# Mutations in a minibinder against a bacterial SMI1/KNR4 family protein

Target, a bacterial SMI1/KNR4 family protein: MVNILHTFWEDSDEFVNPNPVTDEMIQIAEEKLGYKLPDSYIRLIKSQNGGTPVQNCFPTTVPTSWAEDHIYVAGFYGIGGEHGIDTEGIYMIEEFEYPSSCIYVGESPTAGHDAVLLDYSECGKQGEPRVIHVNVENYQDPIITFLADDFQTFLQGLLPYFHFDKN

Starting binder: MAEEIREMMEIIDEMMKGILDATKEIYDKLSREEREELYEFVVDALRSLRRMRRRLRKMLMRLQ

All structures and binding effects described here were computed, not measured.

## The binder's two helices

The first mutant combined Y27W in helix 1 with R50N in helix 2. Tyr27 had hydrogen-bonded to target Tyr161, while Arg50 had formed salt bridges with target Glu14 and Glu107. With both applied, binding was predicted to strengthen. Trp27 only grazed Tyr161, and Asn50 kept just a hydrogen bond to the backbone of target Pro109, so the contacts did not explain the gain. This mutant became the template, the design on which further mutations were made.

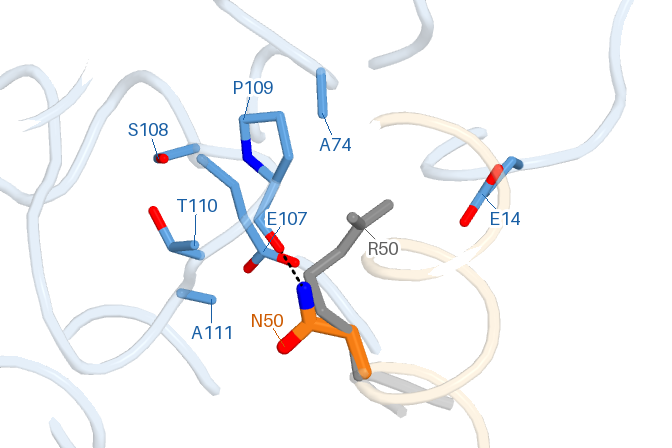
R50N beside target Glu14, Glu107 and Pro109, with the old side chain gray, the new one orange and target residues blue. In every panel, a dashed line is a polar contact in that particular model; the text follows the consensus of the predictions, so the two can differ.

Next, E36K replaced a glutamate near target Asp165, and N50F replaced the asparagine bonded to target Pro109. Their computed effect was to weaken binding greatly, and the template was kept. The mutant could not be placed reliably on the target. A rigid ring may not fit against the Pro109 loop, although neither mutation was tested alone.

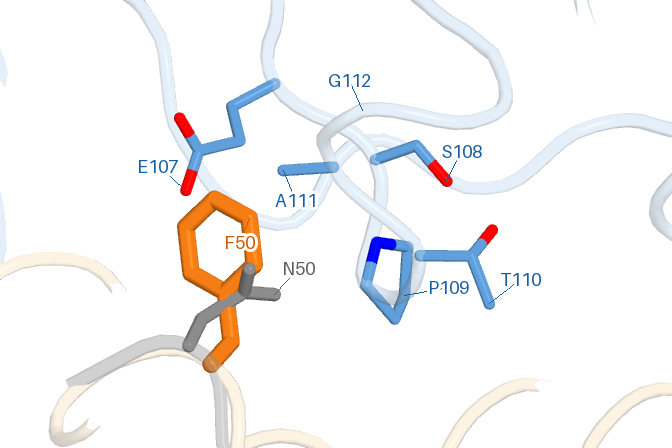
N50F, laid onto the template's pose, beside target Glu107, Pro109 and Ala111.

L20I changed a leucine resting on target Trp66 and Thr110, and M61R a methionine with no lasting contact. The predicted verdict on the pair was reduced binding, and it was dropped. Ile20 kept only Trp66, and Arg61 brushed target Glu88. Either mutation could have been responsible.

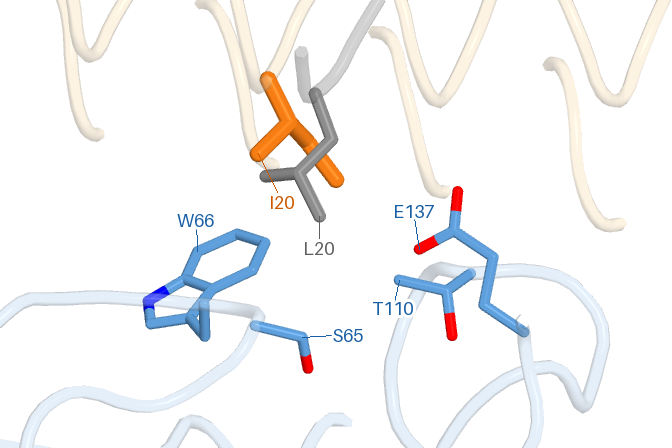
L20I near target Trp66 and Thr110.

M16V shortened a side chain lying against target Thr110 and His113, while E36R reversed the charge near target Asp165. This mutant was expected to bind about as tightly as the template, which stayed. Arg36 paired with Asp165 and met target Tyr161, whereas Val16 lost His113, so a gain and a loss may have cancelled.

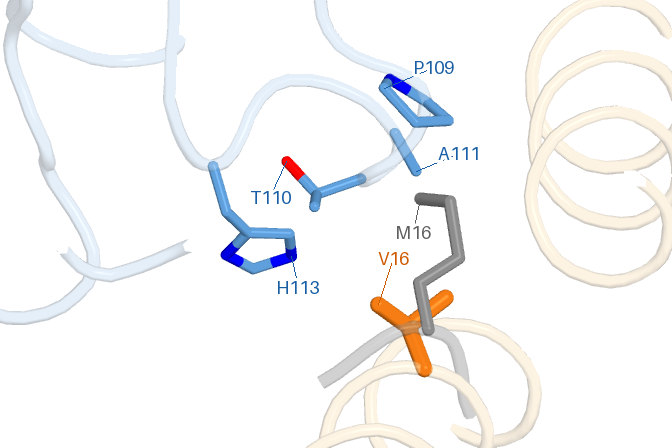
M16V near target Thr110 and His113.

## The C-terminal half of helix 2

K58F, which removed a salt bridge to target Glu82, was combined with M61R at the unengaged Met61. With these mutations, modelled affinity stayed about where it was, and neither was retained. Phe58 hardly reached Glu82, but Arg61 paired with target Glu88 and lay against target Tyr91, in effect trading one salt bridge for another.

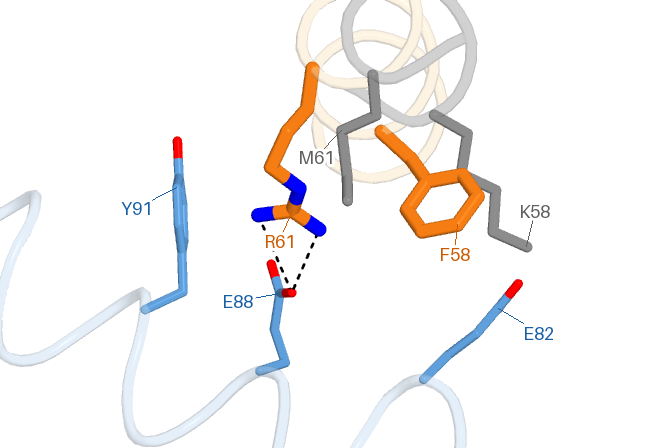
K58F and M61R with target Glu82, Glu88 and Tyr91.

M61R was then made alone. In predicted binding it was a step backward, and the template was unchanged. Arg61 again engaged target Glu88 and Tyr91, while helix 1 lost contacts with target His113 and Thr64. The preceding mutant shared these changes, so they did not fully explain the decline. An added salt bridge was evidently no guarantee of improvement.

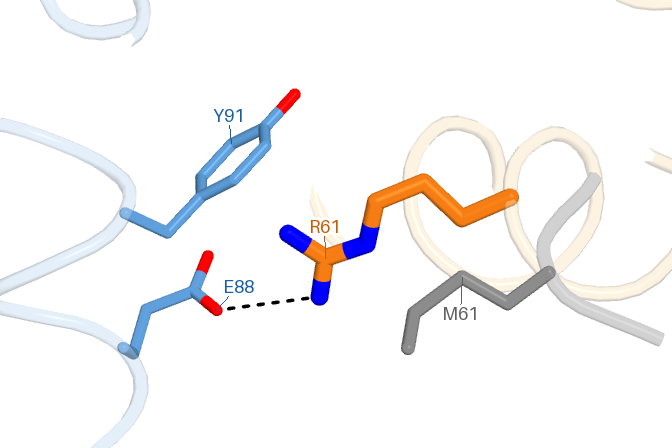
M61R with target Glu88 and Tyr91.

R47K replaced an arginine hydrogen-bonded to the backbone of target Ala74. When it was applied, binding was predicted to persist essentially unchanged, and Arg47 stayed. Lys47 rested against Ala74 without the hydrogen bond, suggesting that the bond contributed little.

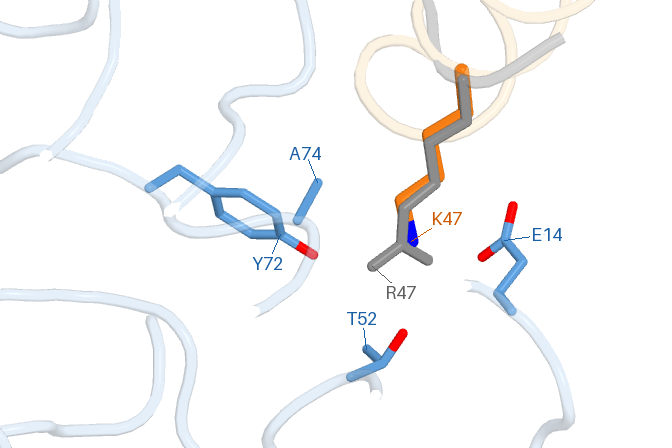
R47K near target Glu14, Tyr72 and Ala74.

R53L, at an arginine touching target Phe96, was paired with M61R at the still unengaged Met61. What they did to predicted binding was strengthen it, and both entered the template. Leu53 settled against target Ala111, and Arg61 met target Glu88 and Tyr91 as before. Since M61R alone had been unfavorable, the gain traced to R53L, at least alongside Arg61. Leucine probably suited this nonpolar patch, and may also have eased repulsion among the helix's many positive charges.

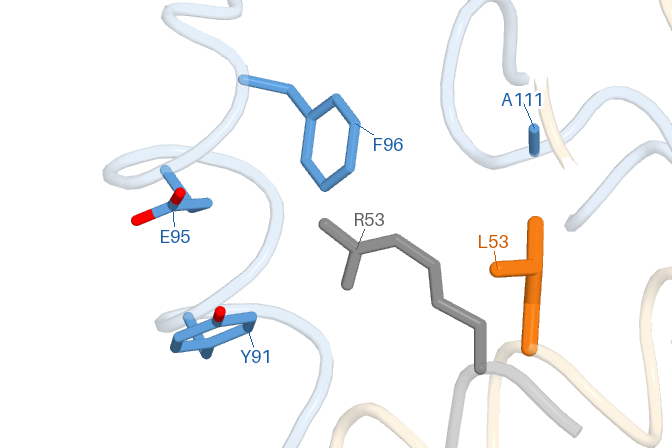
R53L among target Tyr91, Phe96 and Ala111.

R47N was made in this new template, where Arg47 formed salt bridges with target Glu10 and Glu14 and contacted target Tyr72 and Pro109. The computed verdict was essentially unchanged binding, and the mutation was not adopted. Asn47 still hydrogen-bonded to Tyr72 and touched Pro109. The salt bridges appeared dispensable, perhaps because water competes well for such charges.

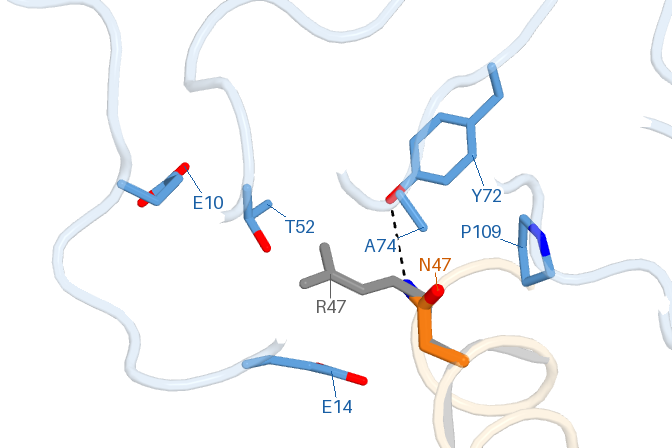
R47N near target Glu10, Glu14, Tyr72 and Pro109.

R57Y and R61E replaced two arginines paired with target Glu88; Arg57 also lay across target Tyr91, Met92 and Phe96. This mutant was expected to bind far more weakly than the template and was discarded. Tyr57 retained only Tyr91, and Glu61 made no stable contact. Losing both positive charges and adding a negative one near Glu88 was a likely cause, possibly compounded by the reduced packing.

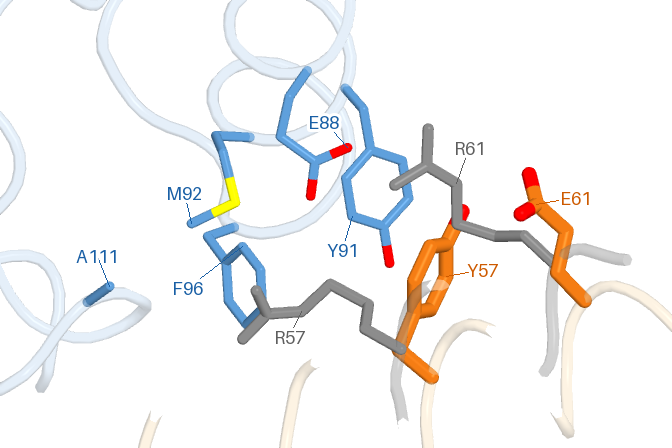
R57Y and R61E with target Glu88, Tyr91, Met92 and Phe96.

K17M altered a helix 1 lysine touching target His113, while R47A cut back the arginine reaching target Glu10, Glu14, Tyr72 and Pro109. With both, predicted affinity held roughly level, and the template stood. Met17 touched target Thr110 and His113, and Ala47 had no steady partner. Arg47 again seemed expendable, although Met17 could have compensated.

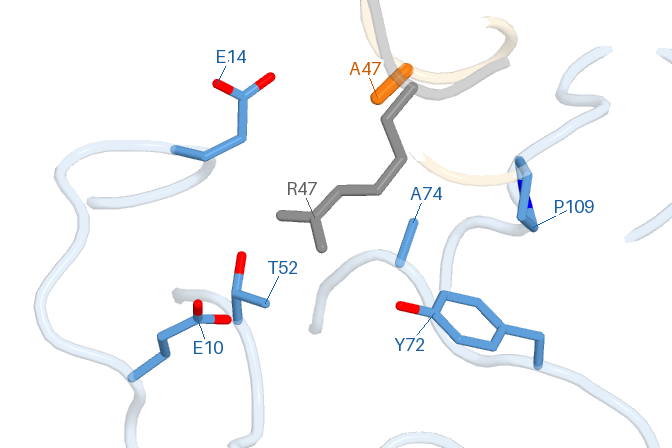
R47A near target Glu10, Glu14, Tyr72 and Pro109.

## Around target Trp66 and Tyr161

L20V and Y39L were made together. Leu20 had only skimmed target Ser65 and Trp66, whereas Tyr39 had hydrogen-bonded to target Trp66 and His70 and nestled against both and target Tyr161. In modelled binding, the pair was a large step backward and was rejected. Val20 remained marginal, and Leu39 kept only Tyr161. Loss of the tyrosine's ring and hydroxyl was the likelier cause, though it was not isolated.

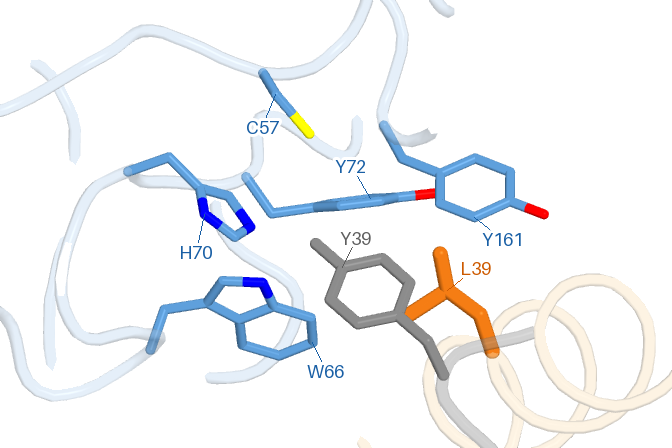
Y39L among target Trp66, His70 and Tyr161.

V43F and R47F placed rings where Val43 had met target Trp66 and Tyr72, and where Arg47 had reached target Glu10, Glu14, Tyr72 and Pro109. When both were applied, binding was predicted to weaken sharply, so the template remained. No dependable binding geometry emerged. Because position 47 had accepted three other residues, crowding at position 43 seemed plausible, but a ring at 47 might also have clashed.

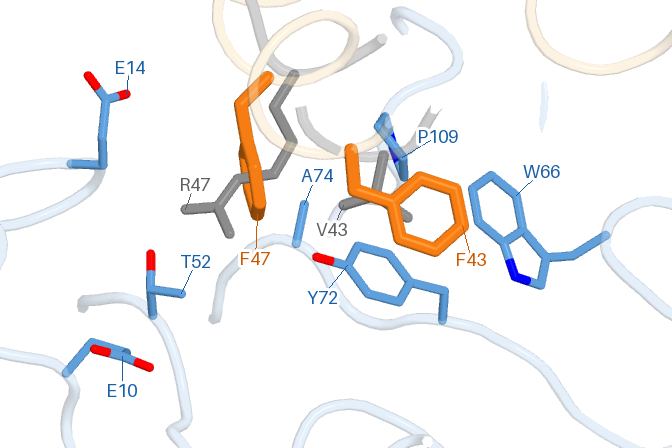
V43F and R47F near target Trp66, Tyr72 and Pro109.

K24I replaced a helix 1 lysine hydrogen-bonded to the backbone of target Ser65. Its predicted effect was to weaken binding greatly, and Lys24 was kept. Ile24 found no lasting contact. Its short, nonpolar side chain cannot donate a hydrogen bond, which probably cost helix 1 an anchor on this target loop.

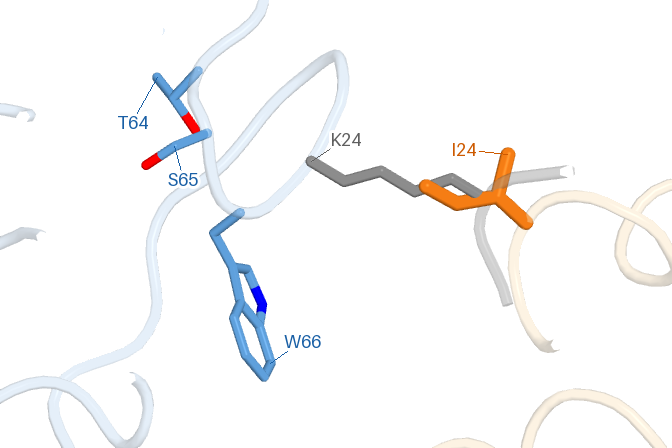
K24I beside target Thr64, Ser65 and Trp66.

E36R was now made alone, at a glutamate that lightly touched target Tyr161. The predicted verdict was improved binding, and the mutation joined the template. Arg36 lay against Tyr161, and binder Arg32 took over from binder Arg35 in pairing with target Asp165. The longer side chain probably covered the ring better, and its charge may have suited the nearby aspartate.

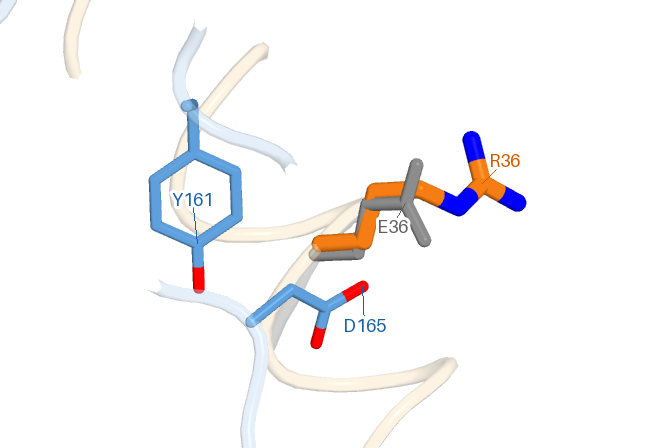
E36R with target Tyr161 and Asp165.

K24I was repeated on the Arg36 template, where Lys24 still bonded to the backbone of target Ser65. The mutant was expected to bind far more weakly than this template and was set aside. Ile24 again lacked a stable partner, and no other contacts changed, supporting the inference that the lysine itself mattered.

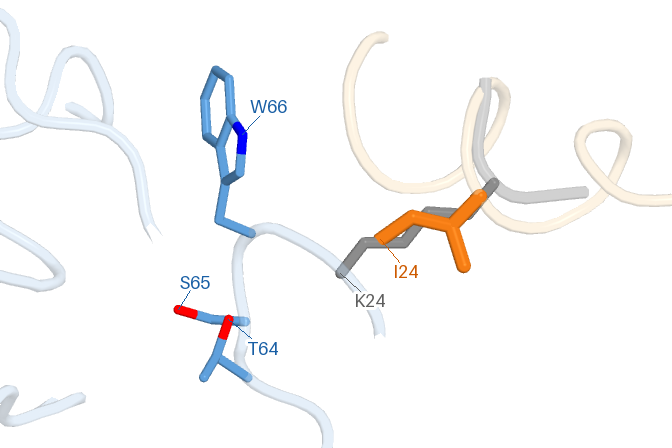
K24I in the Arg36 template, beside target Thr64, Ser65 and Trp66.

## The whole interface

The best design carried Y27W, E36R, R50N, R53L and M61R, and was predicted to bind far better than the starting binder, with a confidently modelled interface.

Its sequence: MAEEIREMMEIIDEMMKGILDATKEIWDKLSREERRELYEFVVDALRSLNRMLRRLRKMLRRLQ

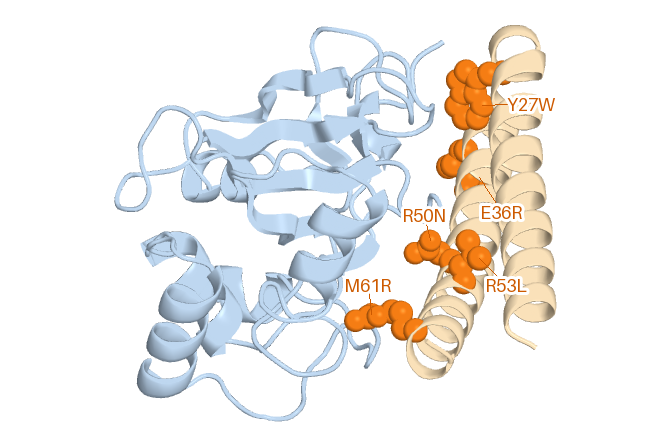
The final complex, with the target pale blue, the binder pale orange and the mutated side chains as orange spheres.

The predictions favored a binder with lysine at position 24, reaching the backbone of target Ser65, and arginine at 36, against target Tyr161. They also favored leucine at 53 beside target Ala111; arginine at 61, facing target Glu88, was part of a gain only in its company. Less directly, paired mutations supported tyrosine at 39 among target Trp66, His70 and Tyr161, a compact valine at 43, a small polar asparagine at 50 on the target's Pro109 loop, and arginine at 57. Position 47 tolerated lysine, asparagine and alanine despite the arginine's many contacts.

The predictions argued against isoleucine at 24 and, on the evidence of paired mutations, against removing the ring at 39, adding bulky rings at 43 or 50, and turning the charge opposite target Glu88 from positive to negative.